# A helical minibinder against a type I restriction-modification specificity protein

Target, a bacterial type I restriction modification DNA specificity domain-containing protein: MKKKISQIAKIKSGYLFKEGIKSDKEGNVSVVQLKDVNDRGVLNTRDLQRIELDKTGSENFLAVGDVLLKAKTNHPVSALVTEQLPSTIATAHYFIISVKKADVLPGYLAWYLNQRPAQIYFDRNAGGTRIQVINKQLLSELEVVVPDLKTQEKIAKIYELHQREQDLVDAIKEKKHRLILAQLLSVISK

Starting binder, 63 residues: SFAANRPPGQTPLQNEIDDLADDWEQDNADYAAAQRFFYDIFEDVFGGDPARMEFLRRELNVQ

Predicted starting complex, target first:
């Protein structure tokens, strides 16, 4: 069964910063920028930029289950918000897709948007030659194949585990590197 | 656990080595568990092809 994103979710643009982003370690808001979602569709919240905003209400904050889509990029990429993020917004480079139907899982939608059918749709219909620009209307009209919830759960779980696997491989490699170097240094220490 | 069995009087470098070894071992255990979950989910979703499942068993390094 196919459904348009407009039938599934509410789409909002991220926050437009008129004069760029100024770091403030004691600021009231964290910001998800383009660099915080990698090419695999993983949102890394470890080092989000803090800023001070005068007027941001809670309606601008990301919620668990929101799907972020890079709208202005060489390669559109979606990421799932998997954890509660205190006072966190995304820049206007993103659409925030909030699923409103119980028969569609956010994790499944995030996976689908990264797959060839969605990526081909964006490539064929987006503006620009070097940097794709996906507008809200184009995104809203994208058709999503919506299987039963059991199938969606299996796909989303496999995708989530694969993303976690990739993070673990990186961590194992980095910690082995650090361990080897520390052991070698210990040979010449006291 | 290396940190749990830390001898008294170790240097900061020796403590770092113990902590890294424990963290590295934990990450490897989590990876093996993730590979087992992959295999179980793939079998549930795509089972019925013994050659494909044996290939996945080898590539995921599961039992």
């Amino acid at each position: 069964m196919k459904k348009k994103i407009s039938q599934i979710a509410k789409i909002k643009s991220g926050y437009l910063f008129k004069e760029g982003i100024k770091s403030d370690k004691e600021g009231n808001v964290s910001v998800v920028q383009l660099k915080d979602v990698n090419d695999r569709g993983v949102l890394n919240t470890r080092d989000l930029q803090r800023i001070e905003l005068d007027k941001t209400g809670s309606e601008n904050f990301l919620a668990v289950g929101d799907v972020l889509l890079k709208a202005k990029t060489n390669h559109p990429v979606s990421a799932l918000v998997t954890e509660q993020l205190p006072s966190t917004i995304a820049t206007a480079h993103y659409f925030i897709i909030s699923v409103k139907k119980a028969d569609v899982l956010p994790g499944y939608l995030a996976w689908y948007l990264n797959q060839r059918p969605a990526q081909i749709y964006f490539d064929r219909n987006a503006g620009g030659t070097r940097i794709q620009v996906i507008n809200k209307q184009l995104l809203s009209e994208l058709e999503v194949v919506v299987p039963d919830l059991k199938t969606q759960e299996k796909i989303a779980k496999i995708y989530e585990l694969h993303q976690r696997e990739q993070d673990l491989v990186d961590a194992i490699k980095e910690k082995k590197h650090r361990l080897i170097l520390a052991q070698l240094l210990s040979v010449i220490s006291k | 656990s290396f940190a749990a069995n830390r001898p008294p009087g170790q240097t900061p470098l020796q403590n770092e080595i113990d902590d890294l070894a424990d963290d590295w071992e934990q990450d490897n255990a989590d990876y093996a568990a993730a590979q087992r979950f992959f295999y179980d989910i793939f079998e549930d979703v795509f089972g019925g092809d013994p050659a494909r499942m044996e290939f996945l068993r080898r590539e995921l390094n599961v039992q």

The site was a helical stretch of the target, roughly Thr151 to Ser186, where aliphatic side chains lay among charged ones. One long binder helix ran along it. Residue numbers up to 63 refer to the binder, and higher ones to the target.

All structures and binding outcomes came from a computer model's assessment of each variant, not from measurement. Each step made two changes to the best design so far, so neither was tested alone.

## Around Ala182 and Gln183

Step 1, I17V/D44G, scored far below the start and was dropped. Ile17 had rested against target Ala182 and Gln183, whereas Asp44 had no consistent partner. The variant could not be placed reliably on the target. Valine may have been too short, though glycine could also have loosened the helix.

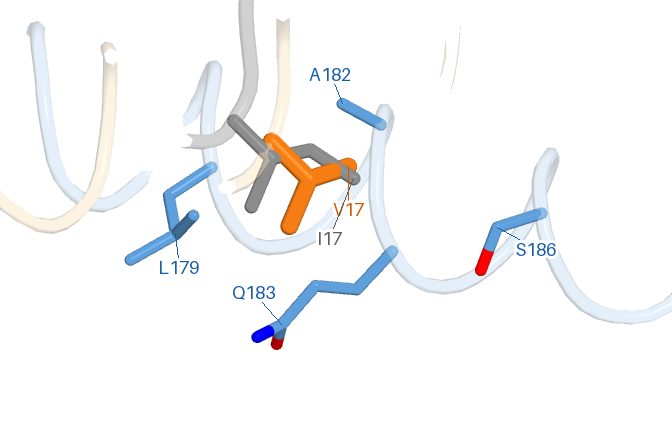
I17V near target Ala182 and Gln183, with the old side chain gray, the new one orange and target residues blue. Only one of the repeated predictions is pictured each time, with dashes for its possible hydrogen bonds; a bond that most other predictions lack is treated as absent in the text.

In step 2, E16K/I17G was computed to be strongly unfavorable, and the start stayed. Again the binding position was uncertain. Glycine removed the side chain at 17, while lysine put a positive charge where Glu16 had grazed target Arg178. Losing Ile17 was the common thread in both steps, suggesting that its bulk mattered.

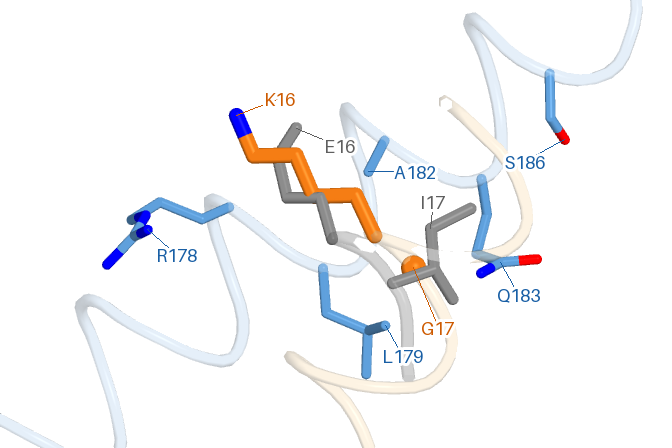
E16K/I17G with target Arg178, Leu179, Ala182 and Gln183.

## The middle of the site, around Leu168

Step 3, Y31L/F37A, scored above the start and became the best design so far. Leu31 kept the tyrosine's partners, target Glu165, Leu168, Val169 and Ile172, and Ala37 settled against Leu161, which phenylalanine had only brushed. Binder Asp30 gained a salt bridge to Arg164, while Leu13 lost Ala182. Removing two bulky rings may have let the helices sit together more comfortably.

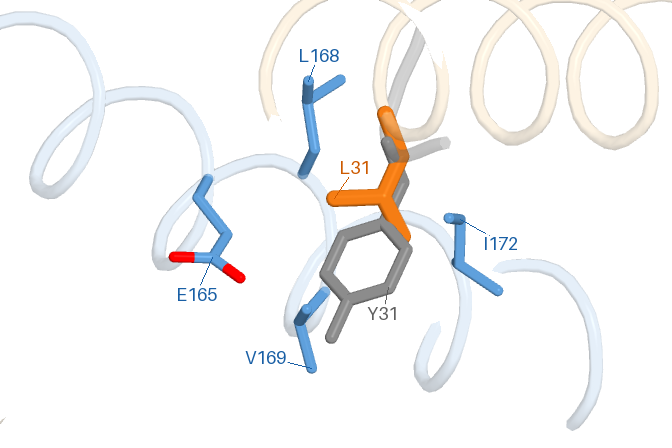
Y31L among target Glu165, Leu168, Val169 and Ile172.

The calculation disfavored step 4, D27V/V45E, which was set aside. The binder shifted: Asp27 had formed a salt bridge with target Lys175, but Val27 lay against Arg164, Glu165 and Leu168. Glu45 gave up valine's contact with Lys154 and sat near target Asp148. Either the lost ion pair or this meeting of negative charges could have contributed.

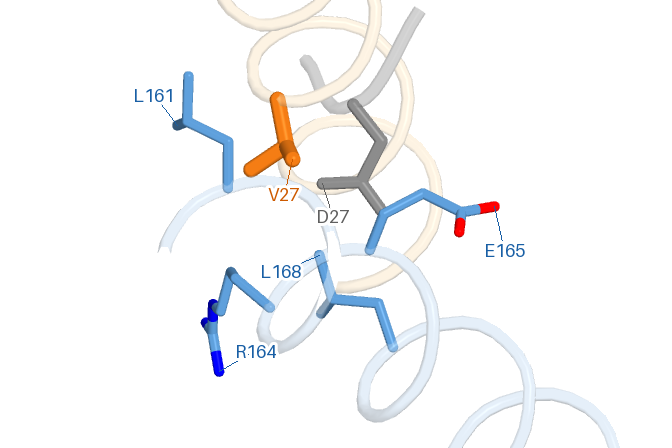
D27V with target Leu161, Arg164, Glu165 and Leu168, the old binder overlaid on the new pose.

## From Thr151 toward Ile172

Step 5, F38D/I41Q, scored far below the best design so far and was discarded. Phe38 had covered target Ile158, Leu161 and His162, whereas Asp38 kept only Leu161 and approached the like-charged Glu165. Gln41 still reached Lys157 and Ile158 and added Leu161, but brought a polar amide to a greasy patch. Salt bridges from binder Asp30 and Asp44 also disappeared. The patch probably needed hydrophobic cover.

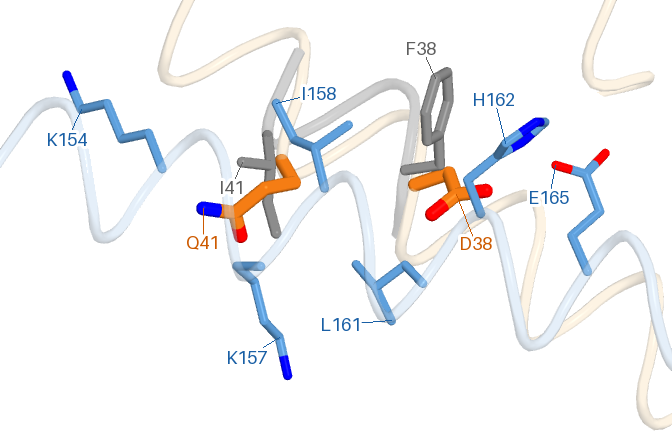
F38D/I41Q facing target Lys157, Ile158, Leu161, His162 and Glu165.

F38Y/V45F, step 6, was computed to be favorable and was carried forward. Tyr38 retained the ring's contacts and added a hydrogen bond to target Glu165. Where Val45 had reached only Lys154, Phe45 spread over Thr151, Lys154, Ile155 and Ile158. Binder Ile41 and Asp44 also gained packing against Lys154. Broader coverage of this end of the site plausibly helped.

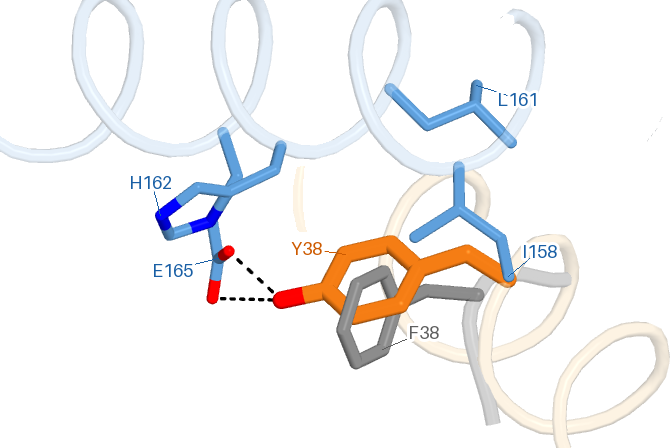
F38Y beside target Ile158, Leu161, His162 and Glu165.

Step 7, N28M/A37P, was heavily disfavored by the calculation and was not kept. Position 28 still touched target Ile172, and 37 still touched Leu161. Binder Tyr38 lost Ile158 and gained a hydrogen bond to the His162 backbone. These small shifts explained little. Proline was the likelier cause, since it lacks the backbone NH needed within a helix.

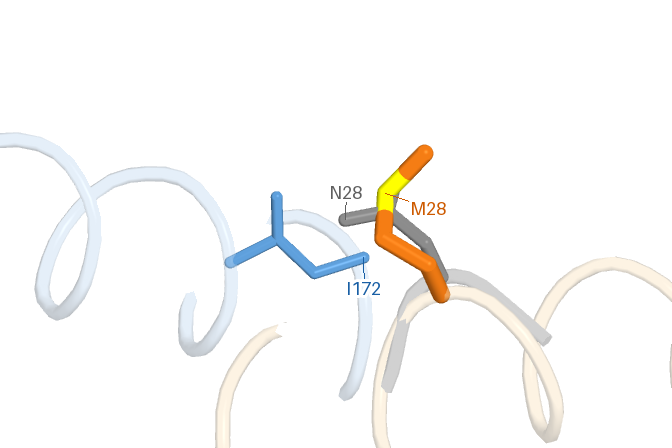
N28M next to target Ile172.

In step 8, A37L/F45Q scored far below the step 6 design, which remained in place. Leu37 kept target Leu161. Gln45 hydrogen-bonded to Lys154 but left Thr151, Ile155 and Ile158, and binder Tyr38 lost both Leu161 and its bond to Glu165. The new polar contact apparently did not repay those losses, although leucine may have shared the blame.

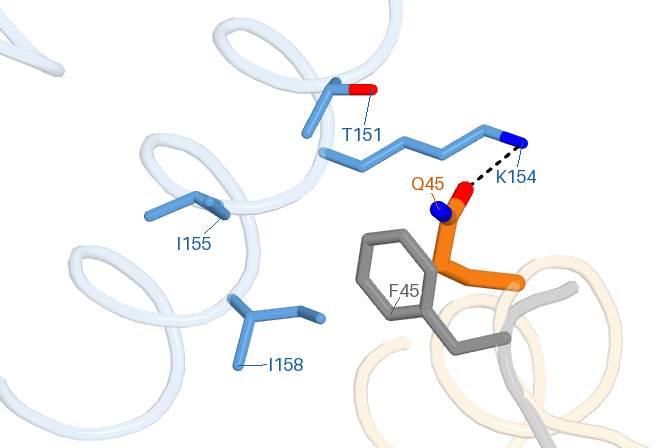
F45Q with target Thr151, Lys154, Ile155 and Ile158.

## The lysines and the surface between them

Step 9, D27L/D44A, was computed to be about neutral and was not adopted. Both salt bridges, to target Lys175 and Lys154, were lost. However, Leu27 lay against Ala171, Ile172 and Lys175, Ala44 still touched Lys154, and binder Asp23 took over the pairing with Lys175. That compensation may explain why the two aspartates looked replaceable.

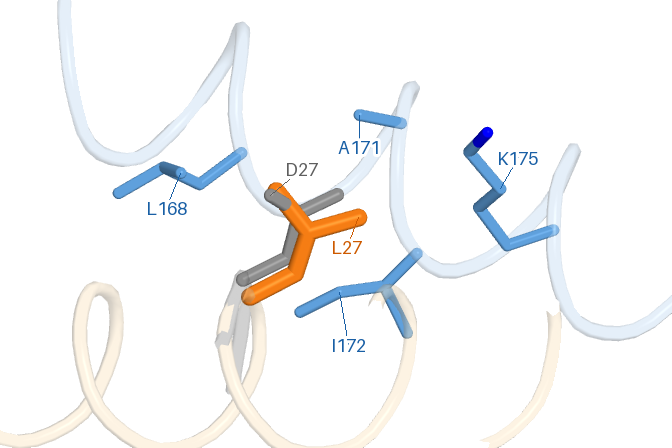
D27L near target Leu168, Ala171, Ile172 and Lys175.

A21K/F42I, step 10, was computed to be unfavorable and was dropped. Position 21 still only skimmed target Leu179, Ile42 kept Ile158, and binder Gln35 lost its packing against Glu165. The contacts offered no clear cause. Isoleucine may have filled the space less well than a ring, or lysine may have suited a positively charged neighborhood poorly.

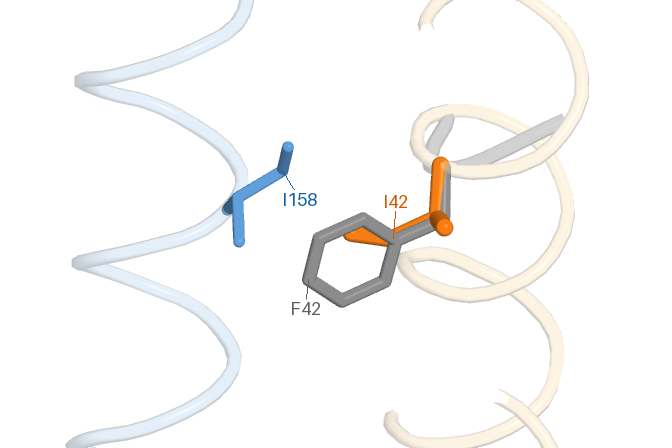
F42I against target Ile158.

Step 11, L31Y/A34L, scored below the best design so far and was rejected. Tyr31 hydrogen-bonded to target Glu165 but lost Leu168. Leu34 reached Leu161, Arg164, Glu165 and Leu168, where alanine had hardly met Leu161. Meanwhile, the salt bridge from binder Asp30 to Arg164 broke. Together with step 3, this suggested that extra bulk could crowd the middle even while adding contacts.

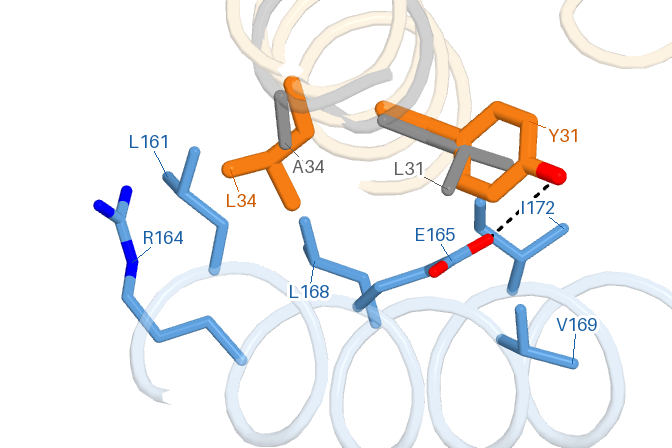
L31Y/A34L among target Leu161, Arg164, Glu165, Leu168, Val169 and Ile172.

## Around Glu165 and out to Leu179

The calculation favored step 12, G9D/Y38M, making it the best design so far. Loop position 9 had no lasting target contact before or after. Met38 kept target Ile158, Leu161, His162 and Glu165, without tyrosine's hydrogen bond. A flexible hydrophobic chain may have fitted better than a rigid ring, though an indirect effect of Asp9 remained possible.

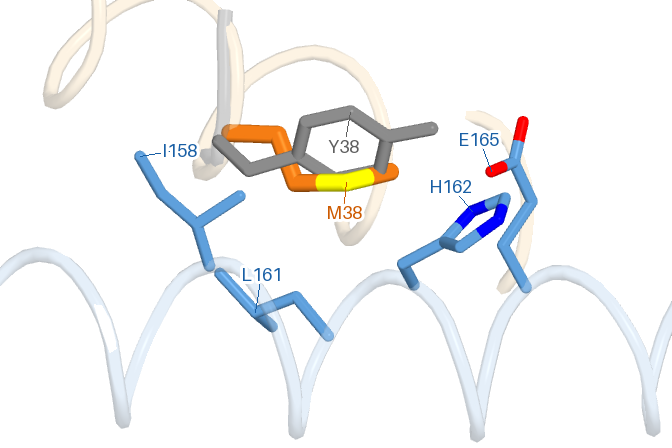
Y38M with target Ile158, Leu161, His162 and Glu165.

Step 13, L20Y/M38Y, scored below that design, so Leu20 and Met38 stayed. Leu20 had spanned target Lys175, Arg178 and Leu179, but Tyr20 held only Leu179, and binder Trp24 lost Lys175 and Leu179. Tyr38 regained its hydrogen bond to Glu165. The thinner packing, the loss of methionine or both could have been responsible.

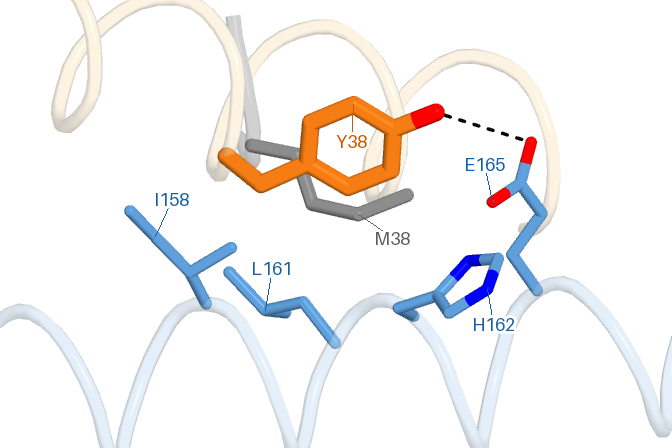
M38Y facing target Ile158, Leu161, His162 and Glu165.

In step 14, Q35R/Q63P scored about level and was not retained. Arg35 replaced glutamine's hydrogen bond to target Glu165 with a salt bridge, while terminal position 63 still had no regular partner. Ion pairs compete with water, which may be why this one brought no evident gain.

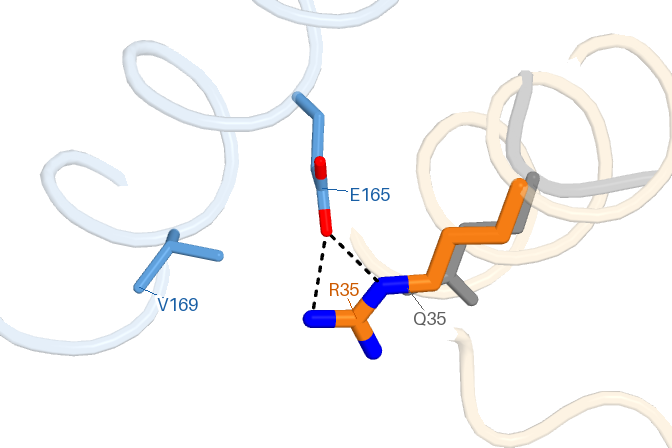
Q35R beside target Glu165 and Val169.

L20I/L31M, step 15, made little computed difference, leaving the step 12 design in place. Ile20 kept target Lys175, Arg178 and Leu179, and Met31 kept Glu165, Leu168, Val169 and Ile172. Both positions seemed to accept a hydrophobic substitute of similar size.

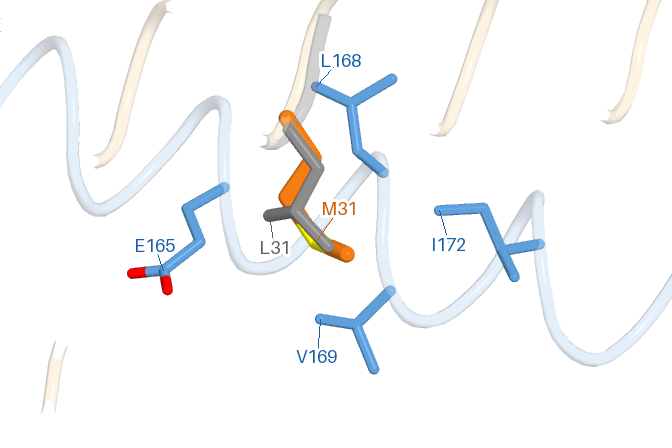
L31M among target Glu165, Leu168, Val169 and Ile172.

## The two ends of the site

Step 16, A37M/F45H, was computed to be roughly neutral and was not taken up. Met37 kept target Leu161, but His45 surrendered phenylalanine's broad footprint and merely grazed Lys154. The contacts did not explain this tolerance, which cautioned against attributing steps 6 and 8 to packing at 45 alone.

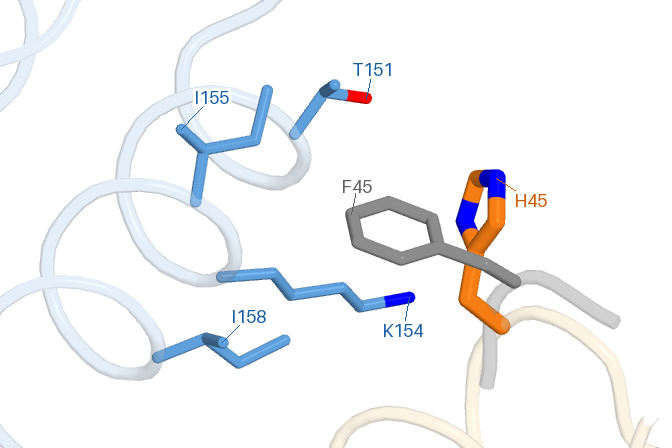
F45H near target Thr151, Lys154, Ile155 and Ile158.

Step 17, L13F/D44E, scored on a par with the best design so far and did not replace it. Phe13 met target Leu185 and Ser186 as leucine had, Glu44 preserved the salt bridge to Lys154, and binder Ala21 gained packing against Leu179. These peripheral positions apparently had room for larger side chains.

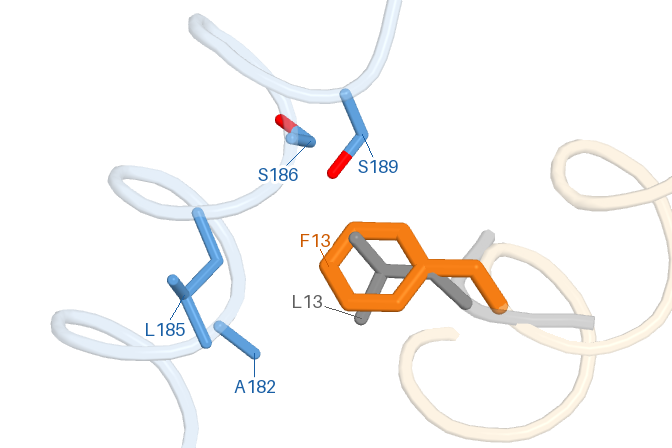
L13F with target Ala182, Leu185, Ser186 and Ser189.

## What the target wants from a binder

The overall best came from step 12. It carried G9D/Y31L/F37A/F38M/V45F, scored far above the start and had a confidently predicted interface.

Its sequence: SFAANRPPDQTPLQNEIDDLADDWEQDNADLAAAQRAMYDIFEDFFGGDPARMEFLRRELNVQ

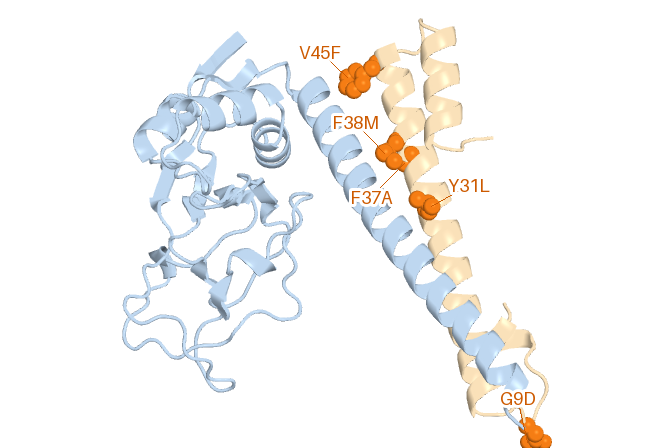
The whole final complex, with the target pale blue, the binder pale orange and side chains that differ from the start as orange spheres.

The predictions favored an unbroken helix with a long hydrophobic face. At one end, binder Ile17 met Ala182 and Gln183, while Leu20 and the never-varied Trp24 covered the region around Lys175 and Leu179. The middle preferred leucine or methionine at 31, with alanine retained at 34 and 37. Around target Ile158 and Leu161, the favored set was a flexible Met38 with hydrophobic Ile41, Phe42 and Phe45, although histidine at 45 was tolerated alongside Met37.

Binder Asp27, Asp30 and Asp44 paired with target Lys175, Arg164 and Lys154, respectively. The pairs at 27 and 44 appeared dispensable, and extra polar bonds did not reliably improve predicted binding.

With the caveat that every change had a companion, the predictions argued against shrinking Ile17, placing proline or glycine in the helix, and adding bulk such as tyrosine at 20 or 31 or leucine at 34. They also disfavored acids at 38 or 45, glutamine at 41 or 45, and the combination of Lys21 with Ile42.